# A nanobody against a Selenomonadaceae eL8/eL30/eS12/Gadd45 domain protein

The nanobody covers a helix and the adjoining loop on its target, a ribosomal protein eL8/eL30/eS12/Gadd45 domain-containing protein from Selenomonadaceae. This surface mixes small hydrophobic side chains with charges of both signs. All structures and binding effects here are computed rather than measured, and may be mistaken.

Target: MSLEKLRSARRIAGVRQVQKAVMNGSAEMVFIASDADERVTHTLLAACAEKDVAVDRTATKDELGQRARLEVGAAAVAVLR

Starting nanobody: QVQLVESGGGLVQAGGSLRLSCGASGTNLIIEFAGWYRQASGKQRELVASISLGGVTKYADSVKGRFTISRDNAKNTVYLQMNSLKPEDTAVYYCKAMILYRNILPPYWGQGTQVTVSS

Structure prediction before any mutation:
Amino acid sequence: MSLEKLRSARRIAGVRQVQKAVMNGSAEMVFIASDADERVTHTLLAACAEKDVAVDRTATKDELGQRARLEVGAAAVAVLR
Amino acid sequence: QVQLVESGGGLVQAGGSLRLSCGASGTNLIIEFAGWYRQASGKQRELVASISLGGVTKYADSVKGRFTISRDNAKNTVYLQMNSLKPEDTAVYYCKAMILYRNILPPYWGQGTQVTVSS
């Protein structure tokens, strides 16, 4: 899966928002920043494991924010169905 | 491809102990999340314990104080130490992990190991 989908797809950012999307089945793709703090991402990883959702760990917070066209870095982003 | 193999299940008397192991096959693997799940006959699968790469753990209330999850990163192995076992702990126990490989963190399931606790 390519980070390029973040540029044009329906997307949400933020660990809690992504976790909700995973749990309700609306997340098509999940990205977690490679340098994200485990204290904030652990529950999201648990949700991805529970729902059998693979995670892309390619981008840092800065790269992920940039690719998702945010003004700040992002610890997690999801592409919505 | 990465495989998870569980071991250590079996039959044990109430009050006894078992140690489950979950080994990940492969080289240069990083287990970023691992969890033990169990499924008793006729019930839904439930999370029992989880551990992160940095050692953050969580436990189901029903096992807190009796079960301990741990990991050995050099061996790509996750353990569940189960003490003070009760008949209601009888279930198939499954290891599930999110394992980083080439910047992708897919989920993996083991095939399960039976734990039976007799009264």

Numbering is sequential along each chain, with no antibody scheme. Initially, the nanobody's CDR1 and CDR2 lie over the target helix around H42 and A49, while CDR3 follows the target loop from D52 to T58. Each trial is built on, and compared with, the best design so far.

## CDR1 and CDR2 over the helix

F33->Y + L53->Y leaves the ranking about level. Nanobody Y33 rests on target H42, L45, A46 and A49 just as phenylalanine does, and position 53 only grazes target E38 either way. Neither hydroxyl finds a partner.

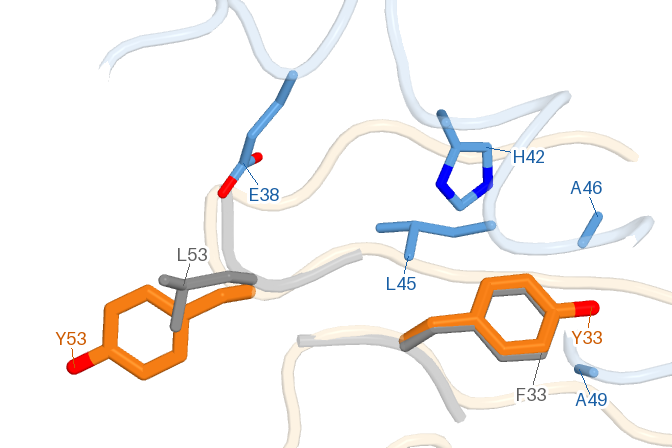
F33->Y + L53->Y near target E38, H42, L45, A46 and A49, with old side chains gray, new ones orange and target residues blue. Here and below, any dashes link polar atoms that lie close in one sampled model; the description keeps to bonds found in a majority of the models.

E32->Q + S50->Y + L100->Q also ranks about the same. Nanobody Y50 gains a hydrogen bond to target H42 and packing on A46. However, the salt bridge from position 32 to target R57 becomes a neutral hydrogen bond, and position 100 lets go of that arginine. Gains and losses may cancel.

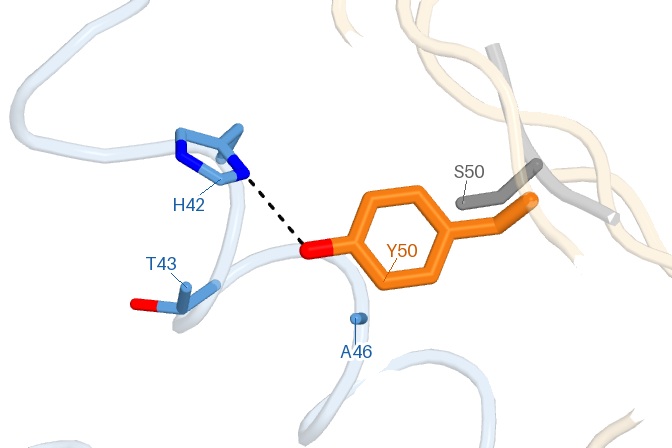
S50->Y beside target H42, T43 and A46.

## CDR3 along the target loop

L100->D ranks lower. The leucine lies against target R57, whereas the aspartate makes no lasting contact. An opposite charge nearby apparently cannot replace packing unless it actually forms a pair.

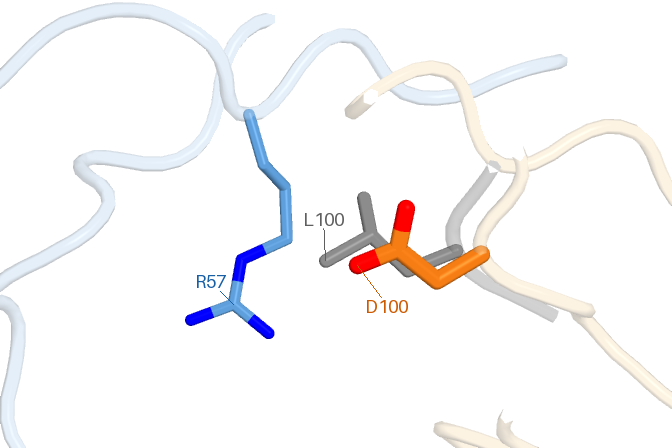
L100->D beside target R57.

With I104->Y, the design again ranks lower. The isoleucine sits against target D56, but the tyrosine contacts target M29 instead. The compact, branched side chain probably fits this loop better.

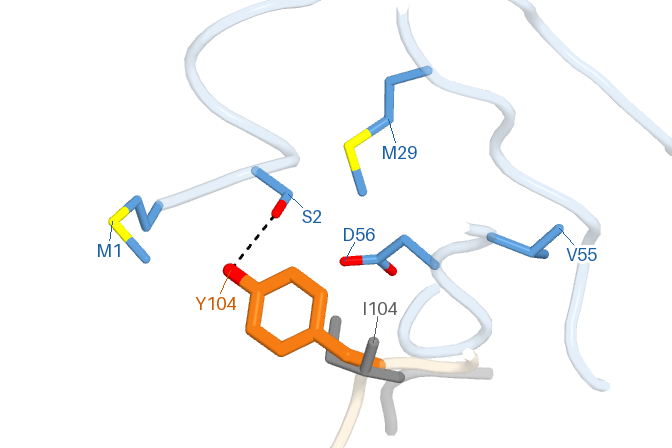
I104->Y with target M29, V55 and D56.

N103->F drops in rank too, and yields no reliable pose. The asparagine touches target T58 and forms a backbone-to-backbone hydrogen bond with target R57. A bulky ring may hinder that close approach.

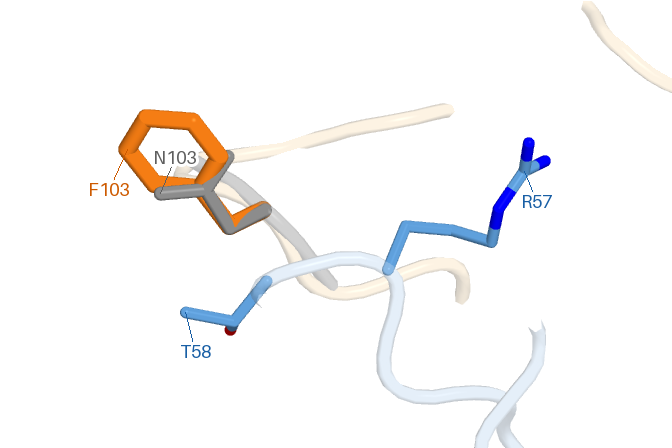
N103->F near target R57 and T58.

P106->S ranks far higher and becomes the best design so far. The contacts do not explain why: proline only brushes target A54, serine has no stable contact, and nanobody S52 loses its packing on target H42. Removing proline's backbone restriction might let CDR3 settle more comfortably.

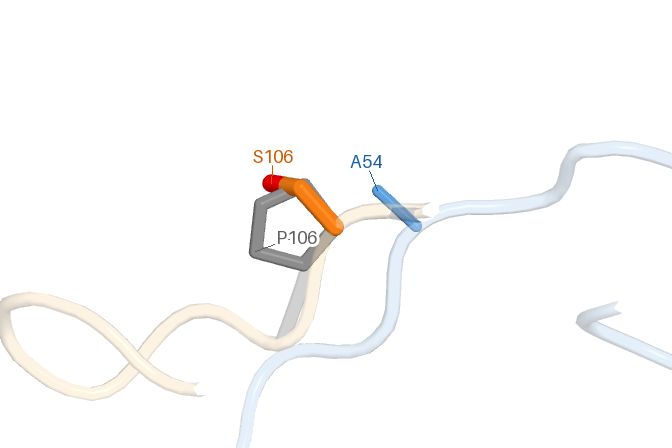
P106->S near target A54.

On that serine-106 background, E32->L + L100->D + N103->S ranks far lower. Nanobody D100 now forms a salt bridge with target R57, but position 32 trades its own bridge to R57 for packing. S103 keeps the asparagine's contacts. Moving the charge may be a poor exchange in this pose, though no single substitution can be blamed.

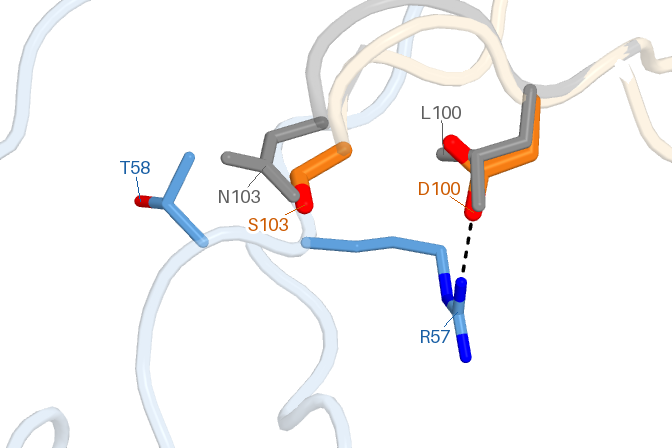
N103->S and L100->D beside target R57 and T58.

## The helix contacts and the area around target R57

F33->T + S52->T + K58->N ranks lower. All three nanobody positions disengage, giving up aromatic packing on the target helix, a hydrogen bond to target E38 and contact with target H42. Nanobody E32 also loses its salt bridge. The shorter side chains at 33 and 58 probably cannot reach the surface.

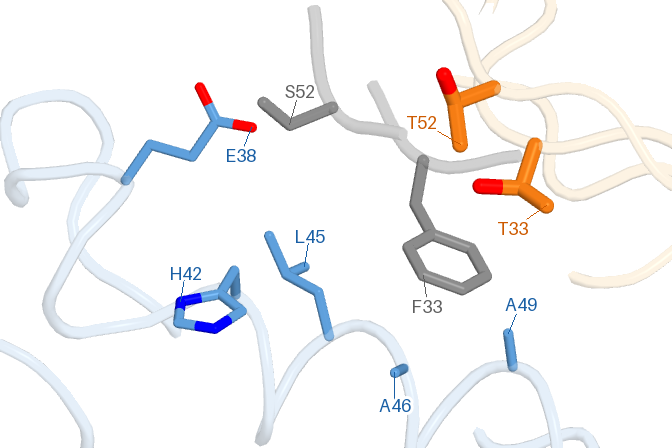
F33->T and S52->T near target E38, H42, L45, A46 and A49.

N103->S alone makes no real difference to the ranking. Serine preserves the backbone bond to target R57 and the contact with T58, so the asparagine's amide seems dispensable.

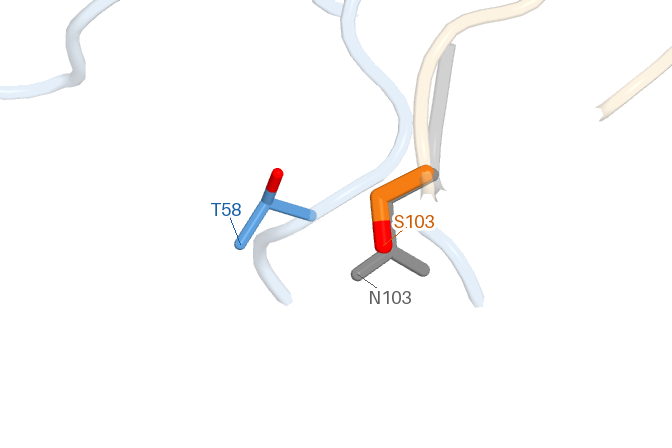
N103->S beside target T58.

The ranking also holds steady with K58->R. Arginine keeps the positive charge and the packing on target H42, and adds a hydrogen bond to target T43 without evident benefit. Lysine stays.

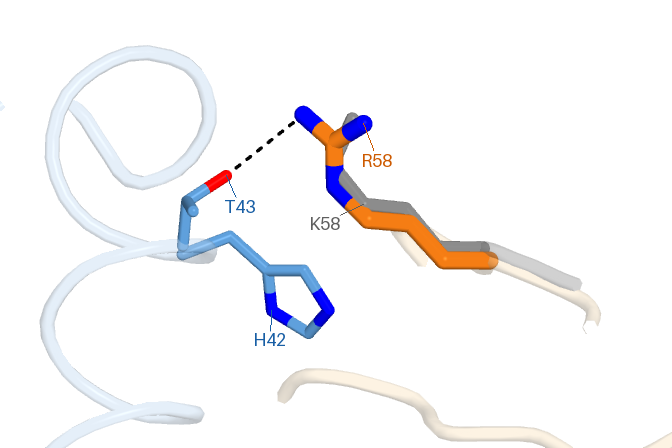
K58->R with target H42 and T43.

L100->Y ranks far lower. The tyrosine hardly meets target R57, and its neighbors suffer: nanobody N103 loses its backbone bond to R57 and its contact with T58, while I104 leaves target D56. The larger ring likely pushes this part of CDR3 out of place.

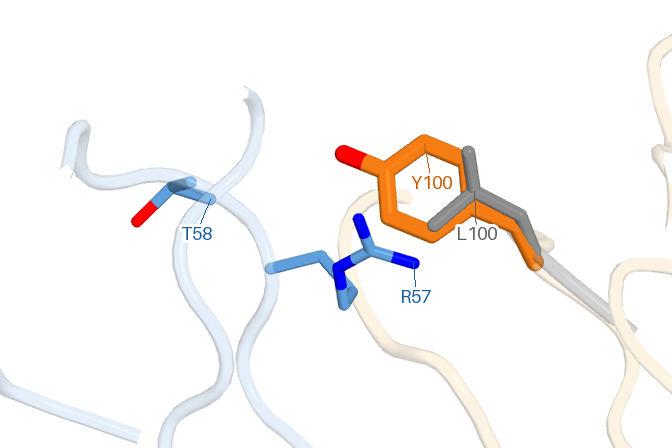
L100->Y near target R57 and T58.

## The end of the helix and the adjoining loop

F33->K + N103->S ranks higher, and both substitutions are carried forward. The pose shifts. Where phenylalanine covered the target helix, K33 lies against A49 and E50, hydrogen-bonds to the E50 backbone and forms a salt bridge with D52. Lysine suits this acidic spot, since its hydrocarbon stem can pack while its tip pairs with a carboxylate.

Nanobody K58 gains a bridge to target E50, and S103 keeps its backbone bond while now packing on target R57. Nanobody E32 leaves R57 for target L45, and the hydrogen bonds to target E38 and H42 from S52 and S50 disappear. Because N103->S was neutral alone, the lysine is the likely driver.

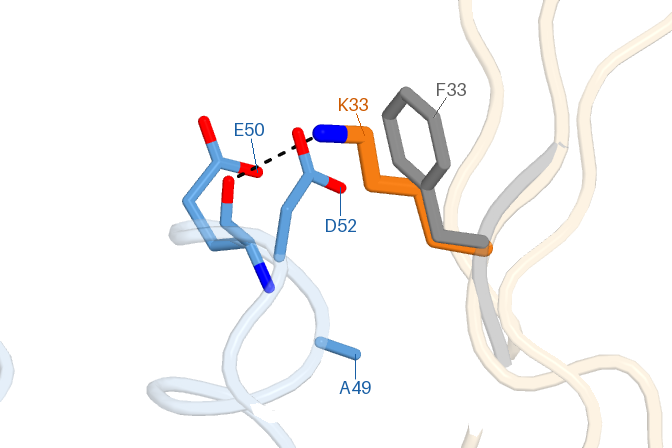
F33->K with target A49, E50 and D52, the old binder overlaid on the new pose.

E32->L + L100->D + P107->A ranks higher still and becomes the best design so far. Nanobody L32 packs on target L45 and A49, a hydrophobic patch better suited to leucine than glutamate. D100 replaces a glancing leucine contact with a salt bridge to target R57. Position 107 has no persistent contact before or after.

The first two substitutions also appeared in a trial that ranked far lower. The shifted pose plausibly explains the reversal, because E32 no longer has a salt bridge to lose. A contribution from A107 cannot be excluded.

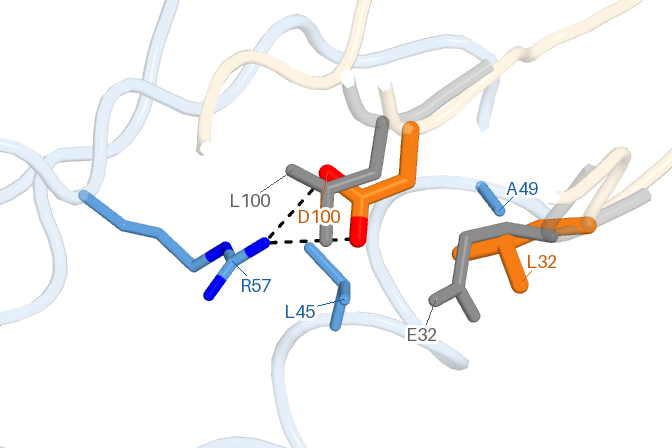
E32->L and L100->D with target L45, A49 and R57.

K33->R + D100->N + L105->D ranks far lower, with no dependable pose. It changes the nanobody's lysine at target D52, neutralizes the partner of target R57 and replaces L105, which nestles against target L45, C48, A49 and V55. Burying a carboxylate there would probably be costly, but the three effects cannot be separated.

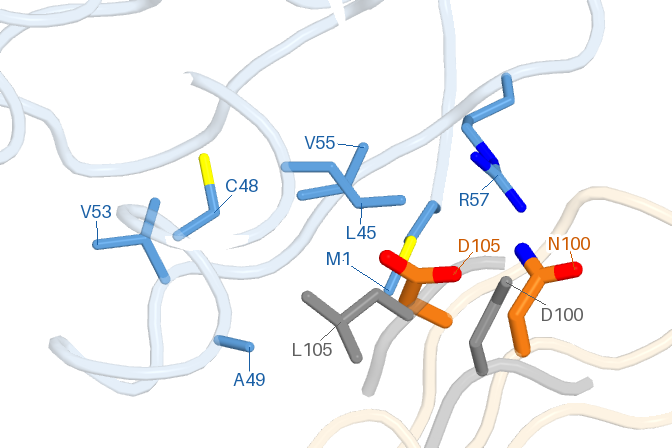
L105->D and D100->N near target L45, C48, A49, V55 and R57.

D100->E + I104->Y + L105->W likewise falls far down the ranking, and its placement is uncertain. All three side chains grow, at positions facing target R57, D56 and the hydrophobic patch respectively. Crowding is a reasonable guess, and Y104 already ranked lower alone.

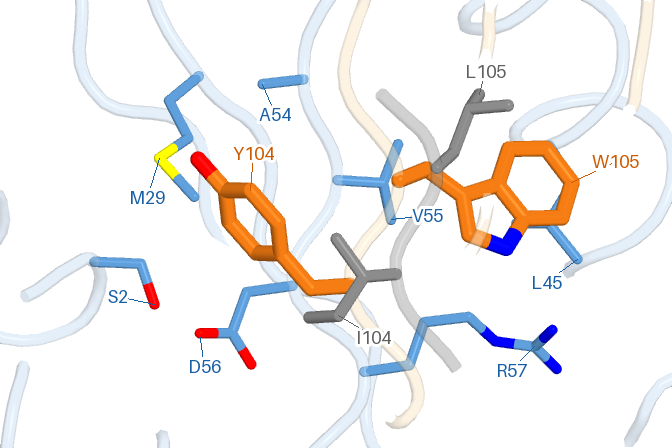
L105->W and I104->Y near target M29, L45, V55, D56 and R57.

L32->R + D100->T + S103->A ranks lower. Nanobody R32 still touches target L45 but loses A49, T100 gives up the bridge to target R57, and L105 slips off L45. A103 retains the serine's contacts, so the other two substitutions are the likelier causes.

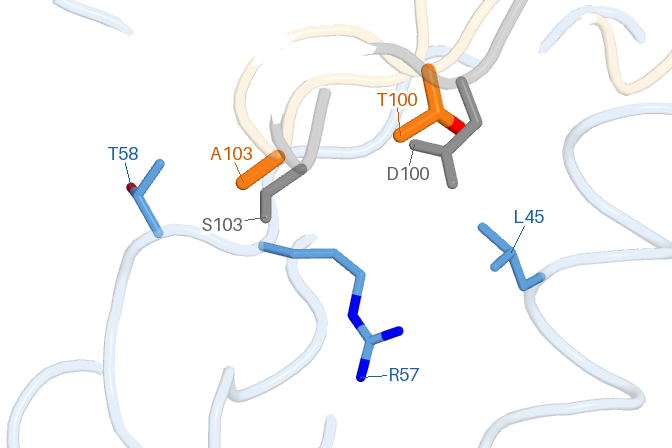
S103->A and D100->T near target L45, R57 and T58.

## The complete interface

The best design overall carries E32->L + F33->K + L100->D + N103->S + P106->S + P107->A. It ranks far higher than the starting nanobody, and its interface is predicted with confidence.

Final nanobody: QVQLVESGGGLVQAGGSLRLSCGASGTNLIILKAGWYRQASGKQRELVASISLGGVTKYADSVKGRFTISRDNAKNTVYLQMNSLKPEDTAVYYCKAMIDYRSILSAYWGQGTQVTVSS

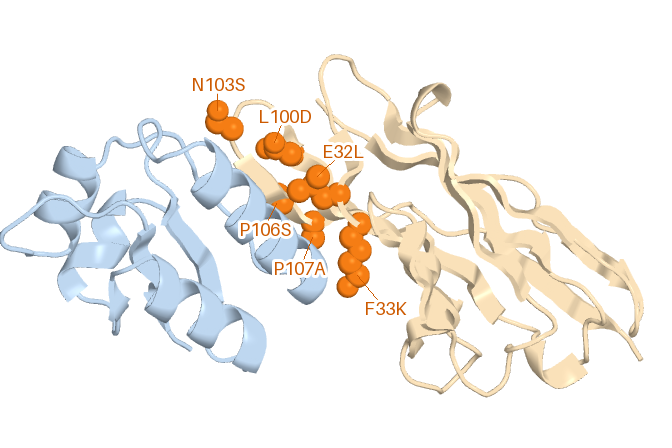
The final complex, with the target pale blue, the nanobody pale orange and side chains that differ from the start as orange spheres.

The predictions favor a hydrophobic center with matched charges on either side. Nanobody L105 and L32, helped by M98, cover the target patch formed by L45, C48, A49 and V55. On one side, lysines at nanobody positions 33, 58 and 96 meet target E50 and D52. On the other, nanobody D100 pairs with target R57, a choice favored only in the shifted pose.

CDR3 also grips the target loop through backbone hydrogen bonds, from 103 to target R57 and from 105 to target V55. The predictions favor a small side chain at 103, isoleucine at 104 against target D56, and serine over proline at 106. They argue against aromatic rings at 100, 103 and 104. Less certainly, since those substitutions came in groups, they also argue against charge or extra bulk at 105 and against removing the final design's negative charge at 100.